Target, the sigma factor-binding protein Crl from Enterobacterales: MGLKSRLIKRFASLGPYLREDQCGDNRFFFDCLAVCVSIKPAPETREFWGWWLELDAQEQTLFYSYRFGLFDKAGNWLDEPIKEPEVQTKVRTTQQDFHIRLKNLVQELEPPFSLSERP

Starting binder, a nanobody: QVQLQESGGGLVQPGGSLRLSCAASGFQLWHQGPYWVRQAPEKGLEWVSTILQVGIPLYYKDSVKGRFTVSRDNAKNTLYLQMNSLKPEDAAQYYCATKIVLMRTSSYRGQGTQVTVSS

Folding the sequences together gives this model.
Amino acid sequence: MGLKSRLIKRFASLGPYLREDQCGDNRFFFDCLAVCVSIKPAPETREFWGWWLELDAQEQTLFYSYRFGLFDKAGNWLDEPIKEPEVQTKVRTTQQDFHIRLKNLVQELEPPFSLSERP
Amino acid sequence: QVQLQESGGGLVQPGGSLRLSCAASGFQLWHQGPYWVRQAPEKGLEWVSTILQVGIPLYYKDSVKGRFTVSRDNAKNTLYLQMNSLKPEDAAQYYCATKIVLMRTSSYRGQGTQVTVSS
């Protein structure tokens, strides 16, 4: 009966970004490994540029916060600045494409939610 | 609980094709940057291909580009490797592998599936 139970399948349908084990009843976590930093290291030690998203539900509003950075070899997101413009563009494009799908899905919810950037 | 099961290997002639599958259970495969590795007799593990959550770009070892295609089916929690124009040097035990974030630096792979290429 909680919000997570109602929404988890809908959010999972946005693609393979939802991390269900990091979601709570009013909190949803998504991330995206968008660009491999380098394929030279062994696969298990590779790192990725990307983004992560926290959604916090309050009443009928979902507050979103995107962050951009490095998914390190230990599996942690770090706020490392992306220096290369080409990488910045690729990462930003994946986030913008996802955000459009998120907006559309949120507007289709019943009852619908407002989607607002976290201050 | 956490399992990876590879299948689809077999004996083919040079120039032939095989499609490998890797079914995951107990975790969501796509969140970990899953990859294919292979091992020929008397050789170490060799990375073959990686697919990320966005599905583009796809990453390949140079020697398999244009012949192998990695893909995934999120609904079936399954990773695929389509291998075309197979060569004797492609003969190996093939494994799908991933890093499970909750286990931190661990990498996990299945038992593998054998690909044999002979004239």
């Amino acid at each position: 009966m909680g919000l997570k139970s109602r929404l988890i399948k809908r959010f999972a349908s946005l693609g393979p970004y939802l991390r269900e084990d990091q979601c709570g009843d009013n909190r949803f976590f998504f991330d995206c490994l968008a660009v491999c930093v380098s394929i030279k290291p062994a696969p298990e030690t590779r790192e990725f540029w990307g983004w992560w998203l926290e959604l916090d539900a309050q009443e009928q509003t979902l507050f979103y916060s995107y962050r951009f950075g490095l998914f390190d070899k230990a599996g942690n997101w770090l706020d490392e600045p992306i220096k290369e413009p080409e990488v910045q563009t690729k990462v930003r494009t994946t986030q913008q494409d996802f955000h459009i799908r998120l907006k559309n899905l949120v507007q289709e919810l019943e009852p619908p939610f407002s989607l607002s950037e976290r201050p | 609980q956490v399992q990876l099961q590879e299948s689809g290997g077999g004996l083919v002639q040079p120039g032939g094709s095989l499609r490998l599958s890797c079914a995951a259970s107990g975790f969501q495969l796509w969140h970990q940057g899953p990859y294919w590795v292979r091992q020929a007799p008397e050789k170490g593990l060799e990375w073959v291909s990686t697919i990320l959550q966005v599905g583009i770009p796809l990453y390949y070892k140079d020697s398999v580009k244009g012949r192998f295609t990695v893909s995934r089916d999120n609904a079936k929690n399954t990773l695929y490797l389509q291998m075309n124009s197979l060569k004797p040097e492609d003969a190996a035990q093939y494994y799908c592998a991933t890093k499970i974030v909750l286990m931190r630096t661990s990498s996990y792979r299945g038992q593998g599936t054998q690909v044999t290429v002979s004239s």

The site spanned a Crl loop at Pro16 to Arg19, a strand from Asp31 to Cys36, and a patch around Ile39, Pro43, Glu44 and Phe48. The nanobody set His31 of CDR1 against the loop, Gln53 and Tyr59 of CDR2 along the strand, and Lys99 of CDR3 beside Crl Glu44 and Lys73. Its framework Trp47 covered Crl Ile39, Pro43 and Arg46.

Numbering is sequential along each chain rather than by an antibody scheme, and all changes were to the binder. Every structure and binding effect here was computed, not measured in a laboratory.

## Variant 1

Y35P + L52Y was a far poorer predicted binder than the starting design. Binder Tyr35 had rested on Crl Pro43, and binder Leu52 against Crl Val35 and Phe48. The variant could not be placed reliably. Proline may have distorted the binder's backbone, or tyrosine may have crowded a space suited to leucine.

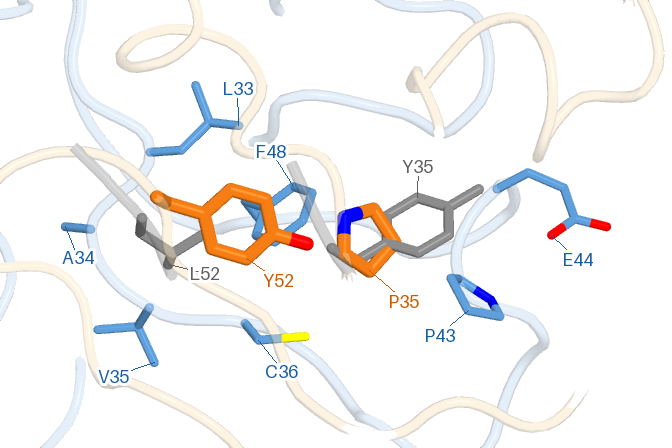
L52Y and Y35P overlaid on the earlier pose near Crl Val35, Pro43 and Phe48, with old side chains gray, new ones orange and target residues blue. Dashes in these pictures mark polar contacts in a single prediction; some don't hold up in repeat predictions, and the text doesn't count them.

## Variant 2

V54S + K99V + T105R ranked far worse than the start, with no dependable pose. Binder Val54 had touched Crl Tyr17 and Thr94, while binder Thr105 had no steady partner. The binder's Lys99 had hydrogen-bonded to the backbone of Crl Glu44 and Lys73, which a valine side chain cannot do.

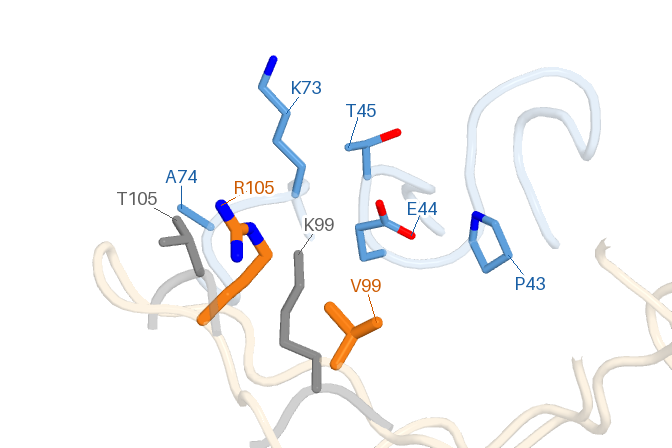
K99V and T105R overlaid on the earlier pose near Crl Glu44 and Lys73.

## Variant 3

H31F + Q53H + K99F was predicted to weaken binding greatly. Binder His31 had hydrogen-bonded to Crl Leu18 and Arg19, and binder Gln53 to Crl Asp31 and the backbone of Pro16, Asp31 and Leu33. With the lysine also gone, much of the polar interface was altered at once, perhaps explaining why no clear pose emerged.

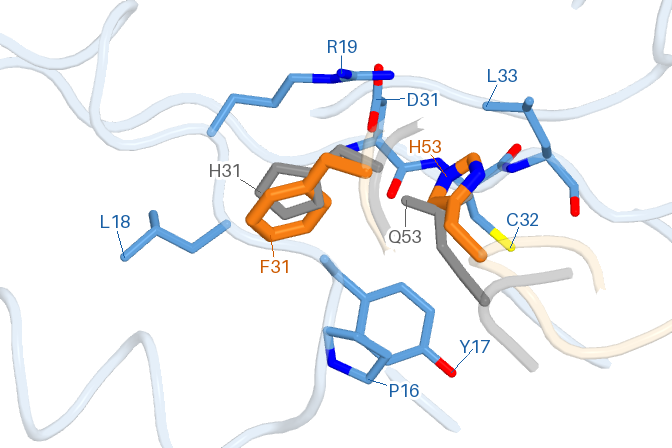
Q53H and H31F overlaid on the earlier pose near Crl Leu18, Arg19 and Asp31.

## Variant 4

Q32Y + G33F + G55T was a better predicted binder and became the running best. Binder Gly33 had only grazed Crl Leu33, whereas the new phenylalanine lay against Crl Pro43 and Phe48. Binder Tyr32 merely brushed Crl Arg19 and Asp21, and binder Thr55 made no lasting contact. Elsewhere, binder Val54 traded Crl Tyr17 for Ala34, and binder Asn74 left Crl Pro16. Covering a nonpolar patch with a ring plausibly helped, although G33F was not tested alone.

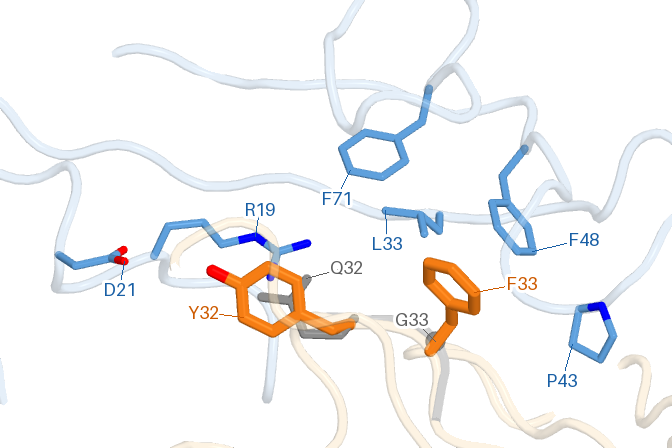
G33F and Q32Y with Crl Arg19, Asp21, Pro43 and Phe48.

## Variant 5

H31I + Q53H + S107T ranked far worse than the new running best. Binder Ile31 kept its main-chain hydrogen bond to Crl Arg19 but lost the one to Leu18. Binder His53 bonded to Crl Arg19 and the Leu33 backbone, giving up glutamine's bonds to Pro16 and Asp31. Binder Thr107, like serine, skimmed Crl Glu44. New packing elsewhere, on Crl Leu33 and Gln22, apparently could not offset the lost bonds.

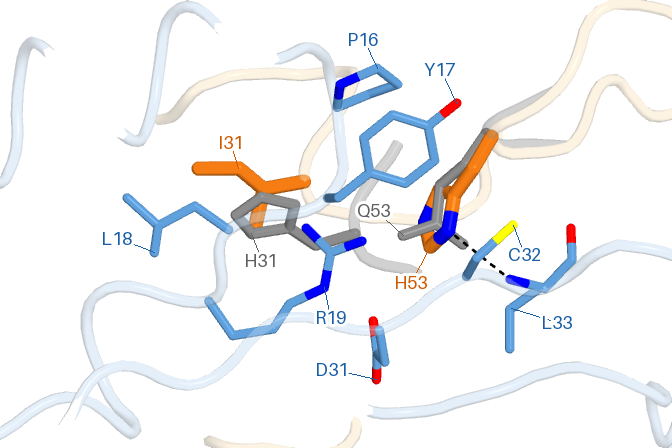
Q53H and H31I with Crl Pro16, Leu18, Arg19 and Asp31.

## Variant 6

Y35M + T50S + Y59R was computed to be strongly unfavorable, and its placement was uncertain. Binder Tyr59 had hydrogen-bonded to the Crl Cys36 backbone while lying against Cys36 and Ile39, a dual role that flexible, charged arginine may fill poorly. The ring on Crl Pro43 was also removed. Binder Thr50 had scarcely reached Crl Arg46.

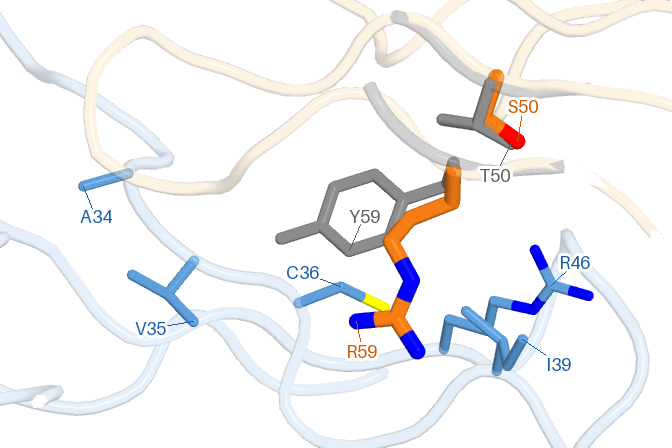
Y59R and T50S overlaid on the earlier pose near Crl Cys36, Ile39 and Arg46.

## Variant 7

L52I + Q53I + K99N was predicted to be very damaging and gave no trustworthy pose. Isoleucine lacks the amide with which binder Gln53 engaged the Crl backbone, and asparagine was probably too short to stand in for binder Lys99. L52I also reshaped the side chain facing Crl Val35 and Phe48.

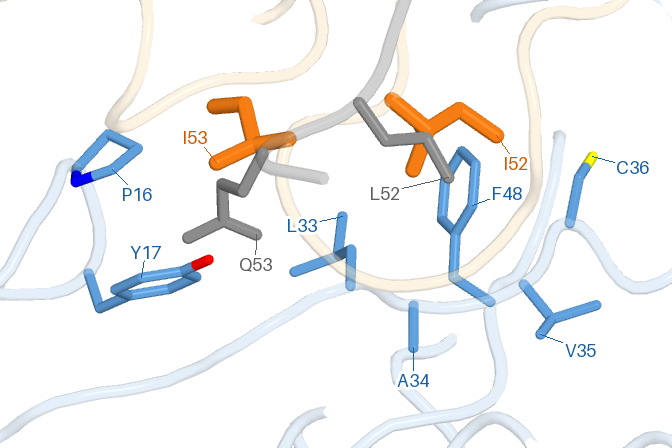
Q53I and L52I overlaid on the earlier pose near Crl Pro16, Val35 and Phe48.

## Variant 8

Y35K + L102I + S107I ranked far worse, without a settled pose. The binder's Leu102 and Ser107 had only glancing contacts, with Crl Asp21 and Glu44 respectively. Y35K put a charged chain where an aromatic ring had met the nonpolar Crl Pro43, a likely mismatch.

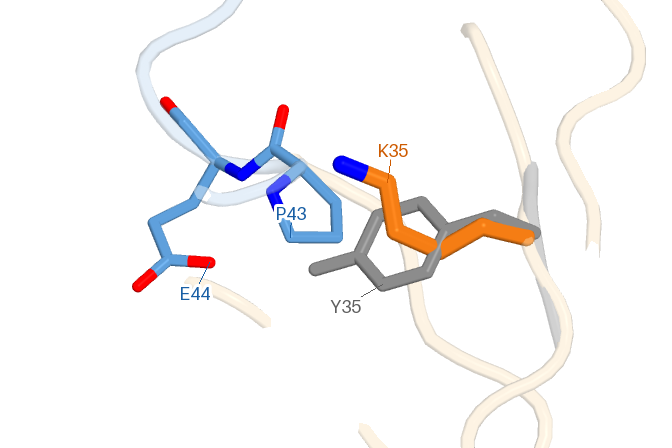
Y35K overlaid on the earlier pose near Crl Pro43 and Glu44.

## Variant 9

H31I + P34S + Q53H was a poorer predicted binder. The pose shifted: binder Ile31 had no steady contact, and binder Val54 left Crl Ala34 and Thr94. Binder His53 again exchanged bonds to Crl Pro16 and Asp31 for one to Arg19, while binder position 34 stayed unengaged. The contacts did not explain why the penalty was smaller than in variant 5.

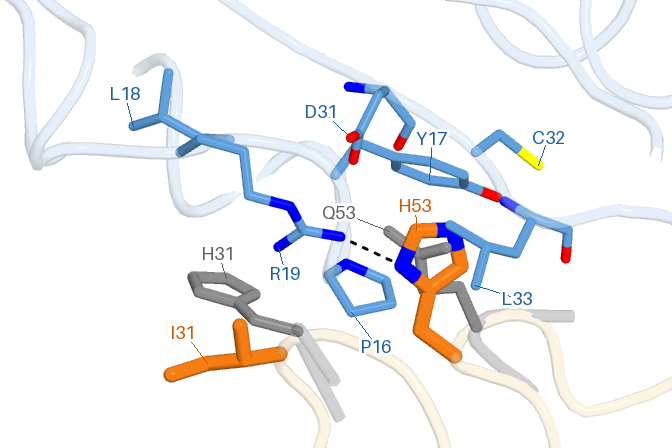
Q53H and H31I with Crl Arg19, Cys32 and Leu33.

## Variant 10

W30S + Q53H was predicted to weaken binding sharply, and no reliable complex was found. Serine removed the broad ring that binder Trp30 had laid on Crl Pro16, probably compounding the poor hydrogen bonding seen earlier with binder His53.

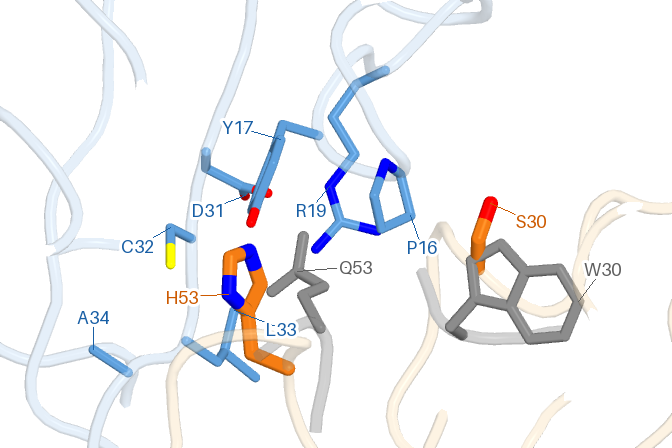
Q53H and W30S overlaid on the earlier pose near Crl Pro16 and Asp31.

## Variant 11

L102I + S107I was predicted to be tolerated, ranking about level with the running best, and was not kept. Binder Ile107 packed against Crl Glu44, while binder Ile102 had no stable contact. Variant 8 differed only by Y35K, which pointed to that lysine as the cause of its large drop.

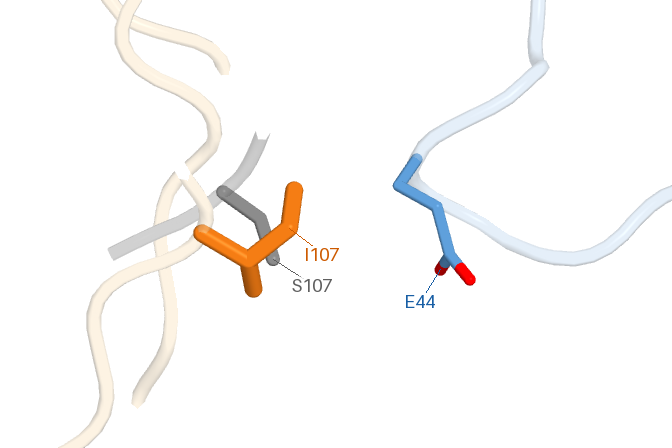
S107I with Crl Glu44.

## Variant 12

W30L + F33D + Y59H was computed to be highly unfavorable, leaving the pose unresolved. Aspartate brought a charge to where binder Phe33 had met Crl Pro43 and Phe48, probably a poor fit. The other changes shrank the side chains covering Crl Pro16, Cys36 and Ile39, so no single cause could be assigned.

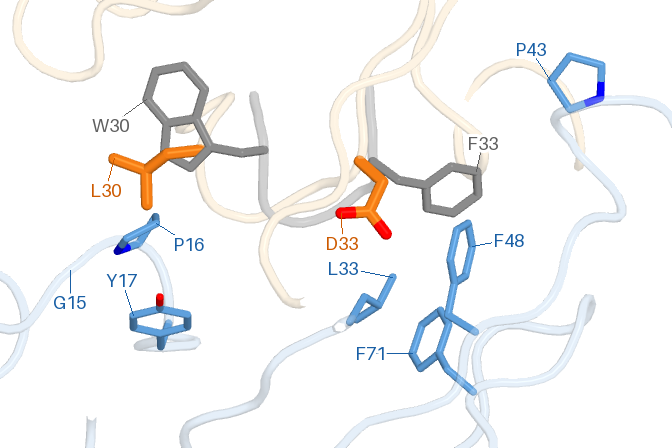
F33D and W30L overlaid on the earlier pose near Crl Pro16, Pro43 and Phe48.

## Variant 13

Q53H + K99F + T105R ranked far worse. Binder Phe99 leaned on Crl Pro43 and Glu44, and binder Arg105 took over lysine's hydrogen bonds to the Crl Glu44 and Lys73 backbone. However, binder His53 lost the bonds to Crl Pro16 and the Asp31 side chain, and neighboring CDR2 residues came away from Crl Ala34 and Val35. The new CDR3 contacts seemingly could not compensate.

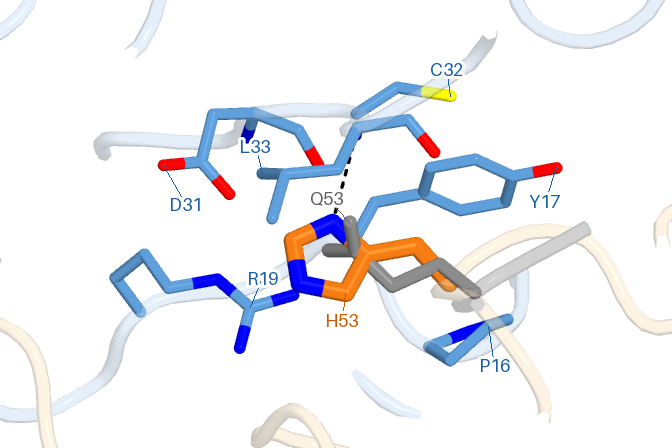
Q53H with Crl Pro16, Arg19, Asp31 and Leu33.

## Variant 14

V54S + P57G was predicted to strengthen binding and became the running best. Binder Val54 had rested on Crl Ala34 and Thr94; serine stayed against Ala34 and added a hydrogen bond to its backbone. Binder Gly57 hardly met the target, but binder Ile56 now settled on Crl Lys90 and Thr94, and binder Leu52 reached Crl Leu33. A smaller side chain and a freer backbone may together have let CDR2 seat more closely. V54S had also appeared in variant 2, so its value may depend on the surrounding residues.

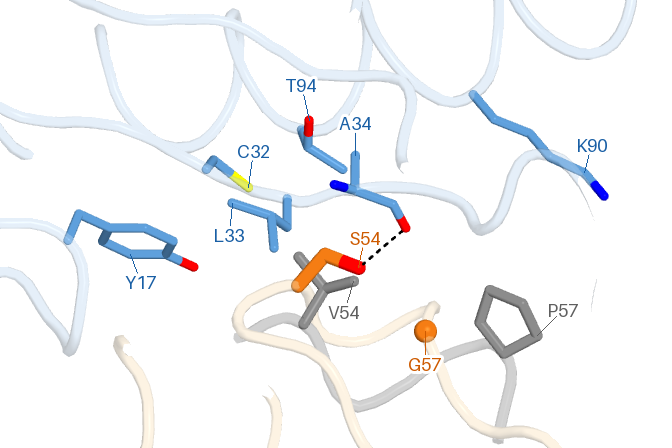
V54S and P57G with Crl Ala34, Lys90 and Thr94.

## Variant 15

F33L + Y35F + S54G ranked worse than variant 14. The new leucine still met Crl Leu33 and Phe48, and binder Phe35 still met Crl Pro43. Glycine gave up the hydrogen bond and packing between binder Ser54 and Crl Ala34. That was the most visible loss, though the other changes may have contributed.

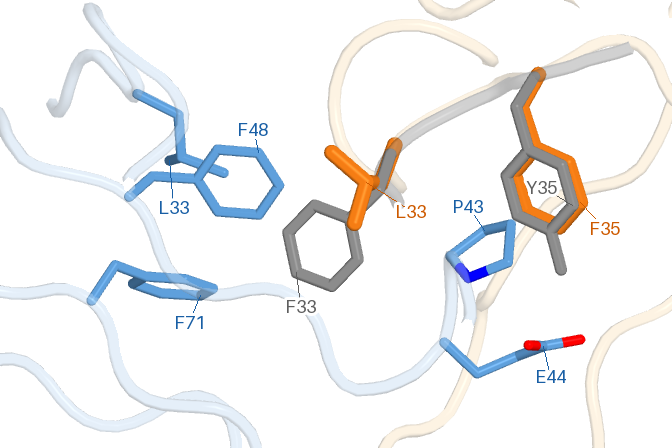
F33L and Y35F with Crl Leu33, Pro43 and Phe48.

## Variant 16

Y35N + L52V + Y59R was a much poorer predicted binder and could not be positioned with confidence. It removed the tyrosines facing Crl Pro43 and Cys36. Valine may also have been too short to span Crl Leu33, Val35 and Phe48 as binder Leu52 had.

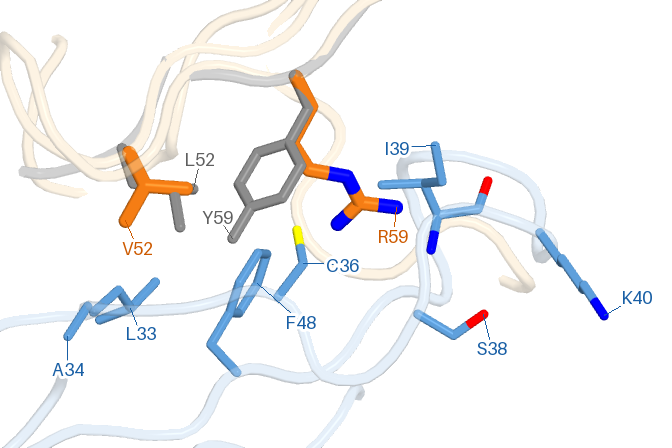
L52V and Y59R overlaid on the earlier pose near Crl Leu33, Cys36, Ile39 and Phe48.

## Variant 17

H31V + I56G + V101G was predicted to be severely damaging, with no convincing pose. A valine side chain cannot reproduce the bond from binder His31 to the Crl Leu18 backbone. The glycines removed side chains that had covered Crl Lys90, Thr94 and Ala74, and may have loosened the binder's loops.

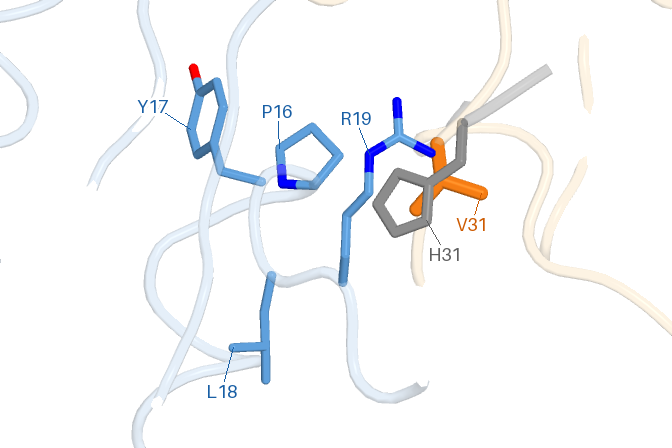
H31V overlaid on the earlier pose near Crl Leu18 and Arg19.

## Variant 18

Q53L + I56P + Y59P ranked far worse, and its binding mode was undetermined. Leucine lacks the polar tip of binder Gln53. The prolines replaced residues that had engaged Crl Lys90, Thr94, Cys36 and Ile39, and may also have deformed CDR2.

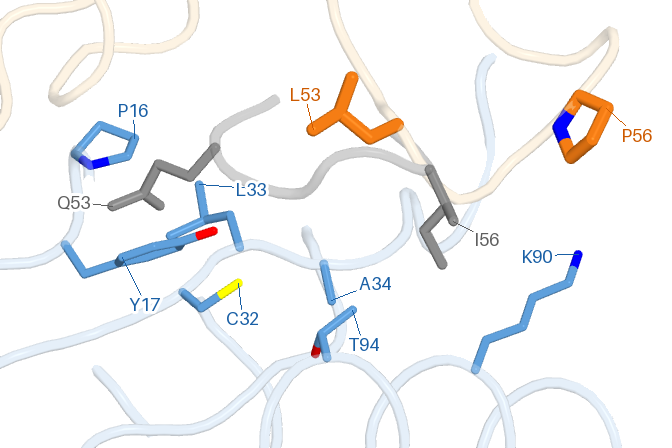
Q53L and I56P overlaid on the earlier pose near Crl Pro16, Leu33, Lys90 and Thr94.

## The resulting design

Variant 14 was the best overall. Carrying Q32Y + G33F + V54S + G55T + P57G, it was a far better predicted binder than the start, with a confidently modelled interface.

Final sequence: QVQLQESGGGLVQPGGSLRLSCAASGFQLWHYFPYWVRQAPEKGLEWVSTILQSTIGLYYKDSVKGRFTVSRDNAKNTLYLQMNSLKPEDAAQYYCATKIVLMRTSSYRGQGTQVTVSS

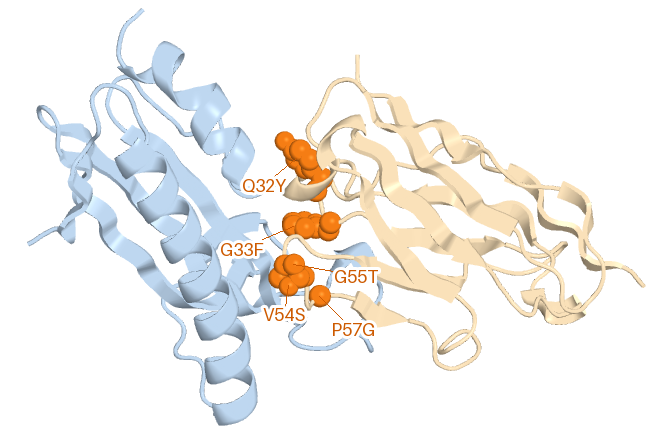
The final complex, with Crl pale blue, the binder pale orange and side chains that differ from the start as orange spheres.

## What Crl wants from a binder

The predictions favored hydrogen bonds to Crl's exposed backbone, made by binder His31, Gln53, Ser54, Tyr59 and Lys99. The glutamine's amide bridged the target's loop and strand, and every variant replacing it ranked worse, though always alongside other changes.

Around those bonds, the predictions favored nonpolar cover. In the binder, that meant aromatic rings at 30, 33 and 35, leucine at 52, isoleucine at 56 and valine at 101. Binder Trp47 also lay in the interface but was never varied. Serine at 54 paired with glycine at 57 suited CDR2, while peripheral positions 102 and 107 accepted isoleucine without gain.

The clearest thing to avoid was lysine at binder position 35. On the weaker evidence of combined changes, the predictions also disfavored histidine or aliphatic residues at 53, nonpolar residues at 31, aspartate at 33, arginine at 59, loss of the lysine at 99, and new prolines at contact positions.